The target was a leucine-binding protein domain-containing protein from the Terrabacteria group, and the sequence used may represent a single domain. Its binding site combined nonpolar side chains on helices and strands with a long, largely looped stretch near the C terminus that carried aromatic and charged residues.

The target sequence was: MFNTLNGDSNVAFFKEYKSAGLTATGMPVVSVSIAEEEVKSIGTQYLDGQLTAWNYYQTTPGAANEAFVKAYKAKYGQDKPTSDPMEAAYVSVYLWKAMVEKAGSFDVEKVKAASDGVTFDAPEGKVTIDGATQHIYKTARIGKVGSDGLITEVWNSGSPVKPDPYLKAYPWAAGLS

The starting design was a three-helix minibinder of 77 residues: QSFFHLKDPESPRAERRMRMFIRMMAAMGYSSSQIVGIAGALAYAEAESIAEVNRFNKRFMKVLEEEAEYQRRLARQ

Predicted complex (target, then binder):
Amino acid sequence: MFNTLNGDSNVAFFKEYKSAGLTATGMPVVSVSIAEEEVKSIGTQYLDGQLTAWNYYQTTPGAANEAFVKAYKAKYGQDKPTSDPMEAAYVSVYLWKAMVEKAGSFDVEKVKAASDGVTFDAPEGKVTIDGATQHIYKTARIGKVGSDGLITEVWNSGSPVKPDPYLKAYPWAAGLS
Amino acid sequence: QSFFHLKDPESPRAERRMRMFIRMMAAMGYSSSQIVGIAGALAYAEAESIAEVNRFNKRFMKVLEEEAEYQRRLARQ
């Protein structure tokens, strides 16, 4: 099952899911808006074993993430988890910095022209700008919610996924509504 | 039984299901890495092994690239 619910709708959904006697083993659900903060607020009694799809988890292995998590919790509190949405914001700032440094300028057209192939050793792993689209190559990851309230990667795409704005070609998307 | 036909991801039937999924998710506004991750998670939920998920993903990423090229050609007409 694929779940697109947001916020408080997820609380009600997973409470009803559990009260109906459903389990993650018997009826797996893939949720796109449940990160570590949502697990903490909704509760592991409803979410344990459920699948998520992100590009980053707090538990993502590596020295860059270990340092990032440590610094984040030192600044905002030991009870604050890191997650894909906040890590993505962090990555955007440092990719912009790297793009400007490569361009040697703050001029938007020079920055864009220099941006292709610019990388950053992000907490999620190395990320790369695709200059043609101004989007980021990212590794797709599947995470499973644990009873400890963390989300642990159980699979990844093996390589970063090329960003592809051409999938959003307007004529065929308009035909679905 | 399986939506993505995980036992034969190279088949024309599996390819048609992959393209339908890609088009539907793109129409909903999902990015390429989100589409790969969601498809991978759905395959993971029904796969008998990690090797099946990896074989599916290799084919799925190729089909995704081909679909993107097709859509780019349509946008030029």

All structures were computed, and the effect of each mutation was inferred from those predictions rather than measured. Each variant was made from, and compared with, the best design up to that point, termed the template.

The first variant carried A27R/N57V, and here the mutations raised predicted binding. On binder helix 1, A27 had made no consistent contact, whereas the longer arginine reached target W172. On helix 3, valine gave up the asparagine's hydrogen bond to the backbone of target S157 but still lay against target W155. Covering either tryptophan may have helped, although the mutations were not tested separately. This variant became the template.

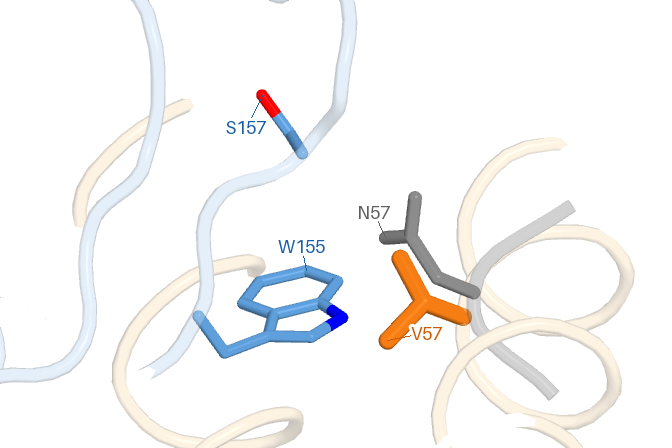
Binder mutation N57V, with the old side chain in gray, the new one in orange and target W155 and S157 in blue. Throughout, dashed lines are the polar contacts of just the one model drawn; a bond that most other predictions lack is treated as absent in the text.

For Y30H/G40Y/Q71D, the short verdict was likely far worse binding. No reliable complex was obtained, and the template was kept. In the template, binder Y30 rested on target V32, G40 grazed target I142, and Q71 lay against target Y166 and Y170. A tyrosine may not have fitted in the space left by glycine, but any of the mutations could have been responsible.

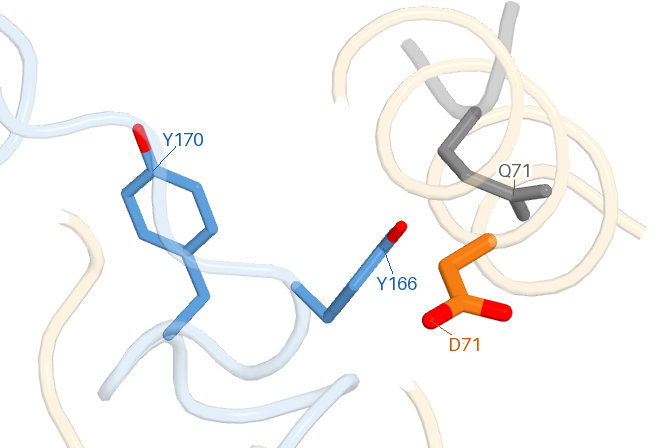
Binder mutation Q71D beside target Y166 and Y170.

Under Q71L, predicted affinity for the target held about steady. Leucine kept the contact with target Y170 and exchanged Y166 for L167 and W172, while binder S33 lost contact with target K138. This largely aromatic patch appeared to accept an amide or a hydrocarbon side chain, and the mutation was not adopted.

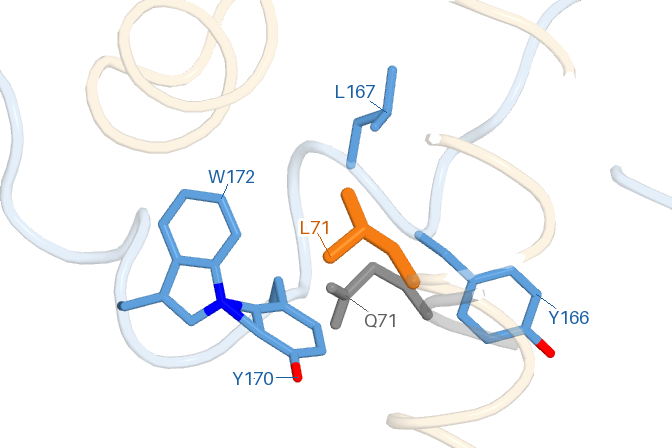
Binder mutation Q71L among target Y166, L167, Y170 and W172.

Given R27Q/A68I, the binder was expected to bind much as before. Glutamine still met target W172, and isoleucine touched target D164 and L167 as alanine had. Binder I22 and A26 gained contact with target W172, but binder S32 lost its hydrogen bond to the backbone of target D164. Such gains and losses may have cancelled, and the template was unchanged.

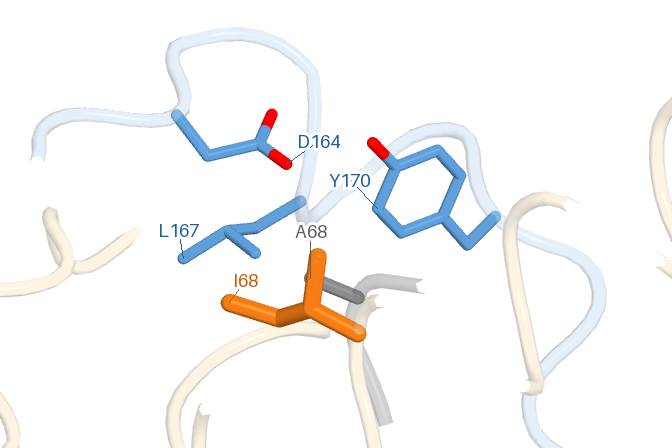
Binder mutation A68I near target D164, L167 and Y170.

S33T/Y44L/L74V raised predicted binding, and the pose shifted. On binder helix 2, threonine stayed against target K138 and V161 without the serine's hydrogen bond to target N55, and residue 44 moved from target L51, I142 and V154 to W155. Binder V74 met target P171 and A174, where leucine had lacked a stable partner, and binder I22 and A26 settled onto target W172. No single mutation could be credited, and all three entered the template.

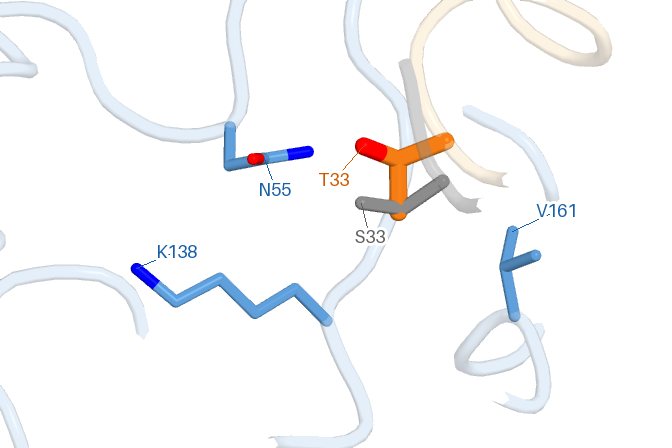
Binder mutation S33T with target N55, K138 and V161.

M61R, in short, was likely to bind far worse. Like methionine, arginine lay against target V161, and it added hydrogen bonds to the backbone of target S157, S159 and P160. Elsewhere, binder V36 and L44 parted from target A140 and W155, respectively. The new bonds perhaps failed to repay the cost of removing water from a charged group at a nonpolar contact. Methionine was retained.

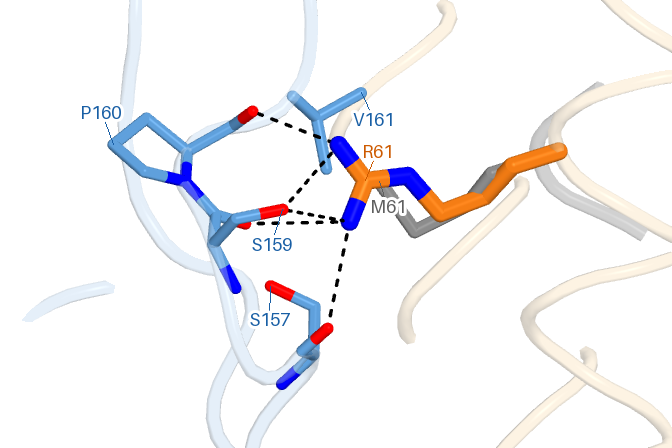
Binder mutation M61R beside target S157, S159, P160 and V161.

Under G37A/M61R/Q71L, predicted affinity fell sharply. The binder could not be placed with confidence, and the variant was discarded. M61R had already been damaging alone and may have sufficed. However, alanine also added bulk where binder G37 skimmed target A140, I142 and W155, and leucine replaced a glutamine that by now was hydrogen bonded to the backbone of target W172.

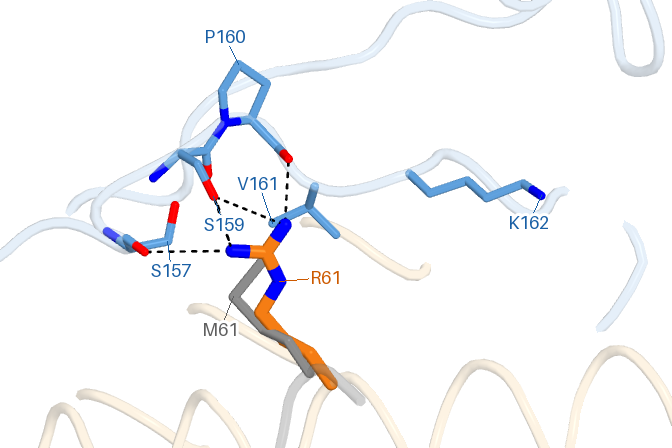
Binder mutation M61R with target S157, S159, P160, V161 and K162.

With M28F/L42F/A75Q, the binder was predicted to bind about as well as the template. Binder F42 gained contact with target F2, while binder residues 28 and 38 lost it. Where alanine had only brushed target P171, Q75 lay against target Y170 and P171 and hydrogen bonded to the backbone of A169. These added contacts brought no net benefit, and the mutations were not carried forward.

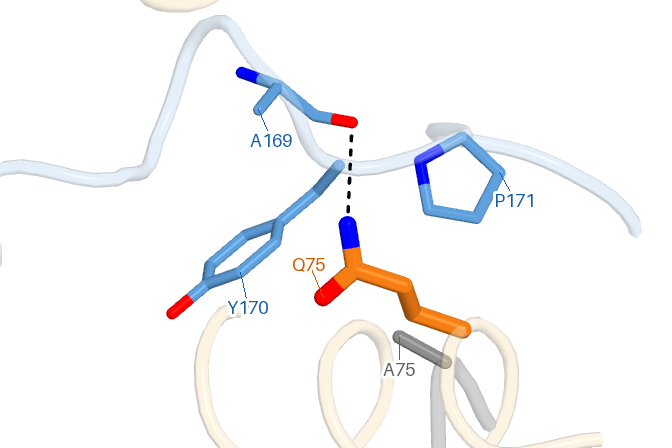
Binder mutation A75Q near target A169, Y170 and P171.

Y30E greatly lowered predicted binding and left no dependable pose. The tyrosine, in the loop between binder helices 1 and 2, had covered target F2 and T4. A carboxylate was probably a poor substitute for an aromatic ring on this mostly nonpolar surface, and Y30 stayed.

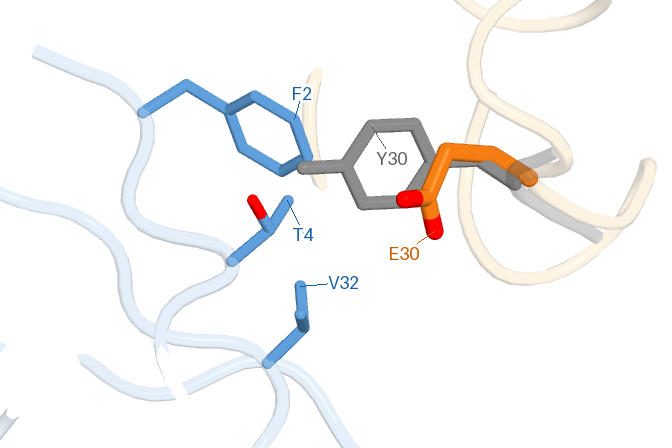
Binder mutation Y30E with target F2, T4 and V32.

The verdict on S31N was likely much worse binding. This binder loop residue grazed target L167 as serine, and target D164, P165 and L167 as asparagine. Its neighbours S32 and T33 actually gained interactions, so the contacts did not explain the loss. The template was kept.

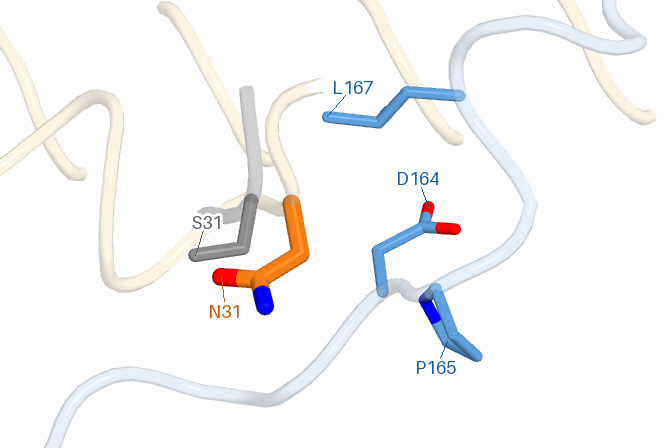
Binder mutation S31N beside target D164, P165 and L167.

Under A26Y/E67W, modelled affinity dropped steeply, and no credible complex emerged. Binder A26 had nestled against target L167 and W172, while E67 only just reached that tryptophan. Large rings may have overcrowded this patch, though their separate effects were unknown. Neither mutation was kept.

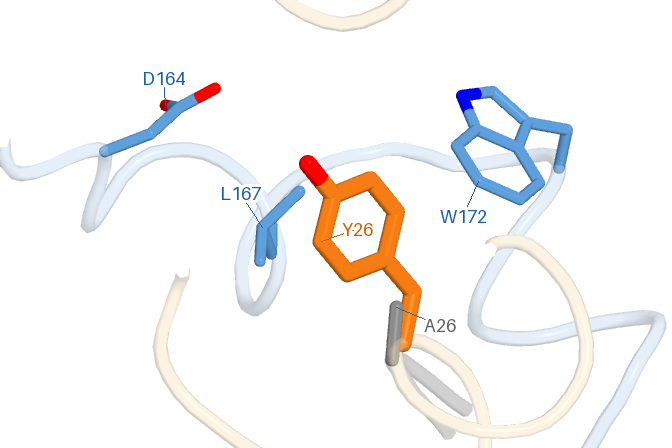
Binder mutation A26Y near target D164, L167 and W172.

Given S32N/G37F/E67N, the binder was expected to bind far worse. Its placement was again uncertain, and the template stood. The mutations altered the serine bonded to the backbone of target D164, the glycine facing target A140, I142 and W155, and the glutamate near target W172. A clash from phenylalanine was plausible and consistent with the G37A variant, but position 37 was never mutated alone.

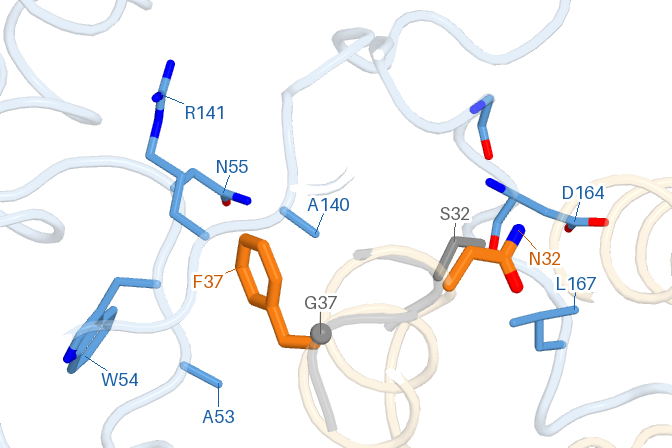
Binder mutations G37F/S32N laid onto the template's pose, with target residues including A53, N55, A140 and D164.

A68Y lowered predicted binding. Alanine on binder helix 3 had lightly touched target D164, L167 and Y170. Tyrosine pressed against D164, while binder I22 lost contact with target W172, Q71 lost its hydrogen bond to that residue's backbone, and V74 left target P171. Since isoleucine had been tolerated in an earlier pair, the larger ring may have exceeded the available room and pushed the helix from the target loop. Alanine was retained.

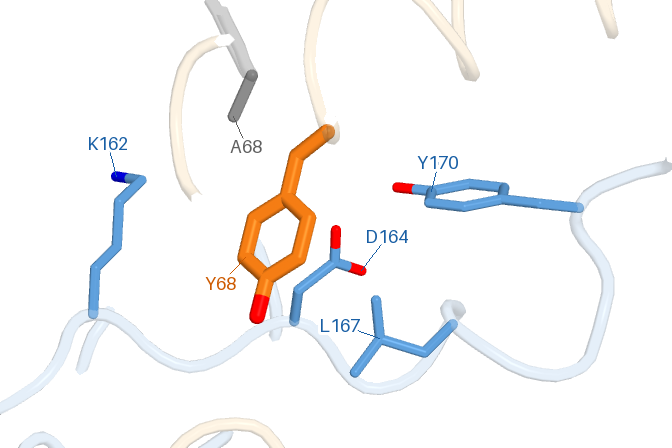
Binder mutation A68Y among target K162, D164, L167 and Y170.

For A45M, the short answer was likely better binding. Alanine on binder helix 2 had no stable contact in the template, whereas methionine reached target P28, V29 and V30. Its long, flexible, nonpolar side chain presumably bridged a gap to this hydrophobic patch. The variant became the template.

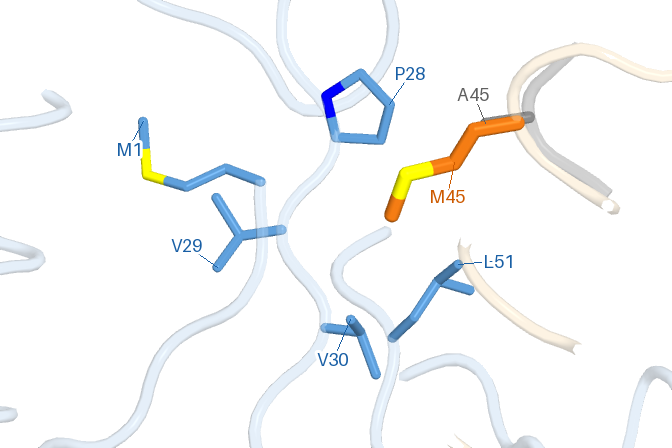
Binder mutation A45M with target M1, P28, V29, V30 and L51.

Under Y30R/R72D, predicted affinity went down. Arginine at binder position 30 lost the tyrosine's contact with target F2 and only brushed target T4 and V32. At position 72, aspartate removed a salt bridge with target D164, loosened contact with target Y170 and may have brought like charges together. Either mutation could have accounted for the decline, and both were dropped.

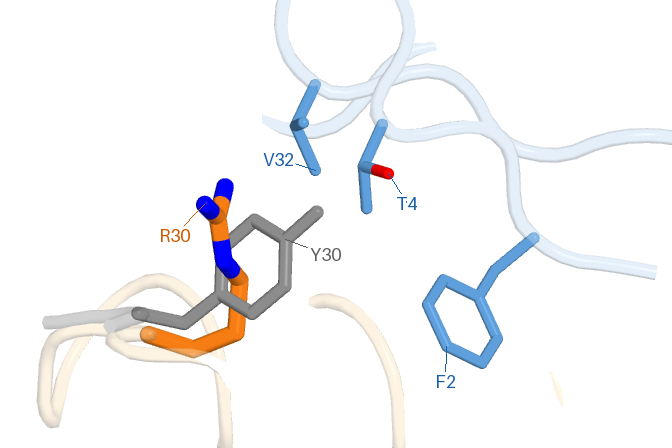
Binder mutation Y30R beside target F2, T4 and V32.

Given A41I, the binder was predicted to bind the target better. Alanine on binder helix 2 had touched target V30 and I142, while isoleucine kept I142 and reached target strand residues L51 and T52. Binder R23 also gained contact with target L176, although binder M25 and I38 left target F2. The branched side chain probably filled the nonpolar space over the strands more completely, and the mutation was adopted.

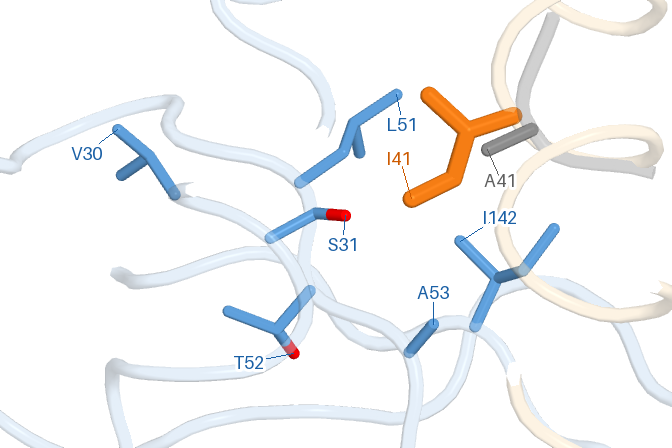
Binder mutation A41I among target V30, L51, T52 and I142.

This variant was the best overall. It carried A27R/S33T/A41I/Y44L/A45M/N57V/L74V, had a confidently modelled interface and was predicted to bind far better than the starting design.

Its sequence was: QSFFHLKDPESPRAERRMRMFIRMMARMGYSSTQIVGIAGILALMEAESIAEVNRFVKRFMKVLEEEAEYQRRVARQ

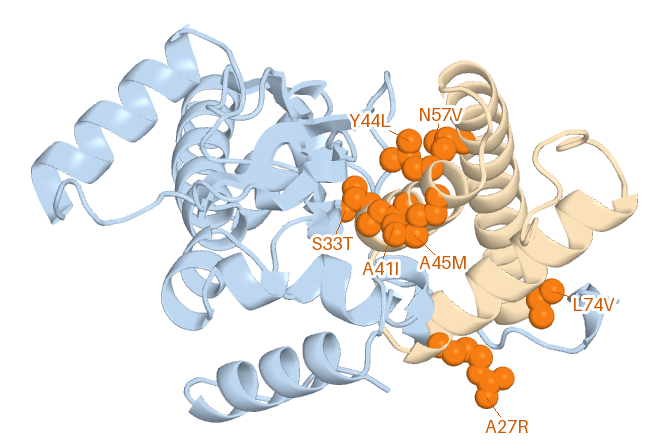
The whole final complex, with the target in pale blue, the binder in pale orange and side chains that differ from the start as orange spheres.

Overall, the predictions favored a nonpolar face on binder helix 2, with V36, I38, I41 and L44 spread over target P28, V32, L51, A140, I142 and V161. The clearest gains came from replacing alanine with isoleucine at binder position 41 and methionine at 45, although M45 was not among the steady contacts of the final model. Binder I22, R23, A26 and R27 gathered around target W172, and binder V53, N54 and V57 around target W155. Polar side chains had specific partners: binder S32 and Q71 bonded to the target backbone, and R72 paired with target D164.

The predictions also favored keeping tyrosine at binder position 30, serine at 31 and methionine at 61. They disfavored the charged replacements tried at 30 and 61 and an aromatic ring at 68. Less certainly, because the evidence came from combined mutations, they favored small residues at 26, 37 and 40 and avoiding an acid at 72. Added bulk was predicted to help where a nonpolar side chain could reach unfilled nonpolar surface, whereas extra hydrogen bonds were no assurance of a better design.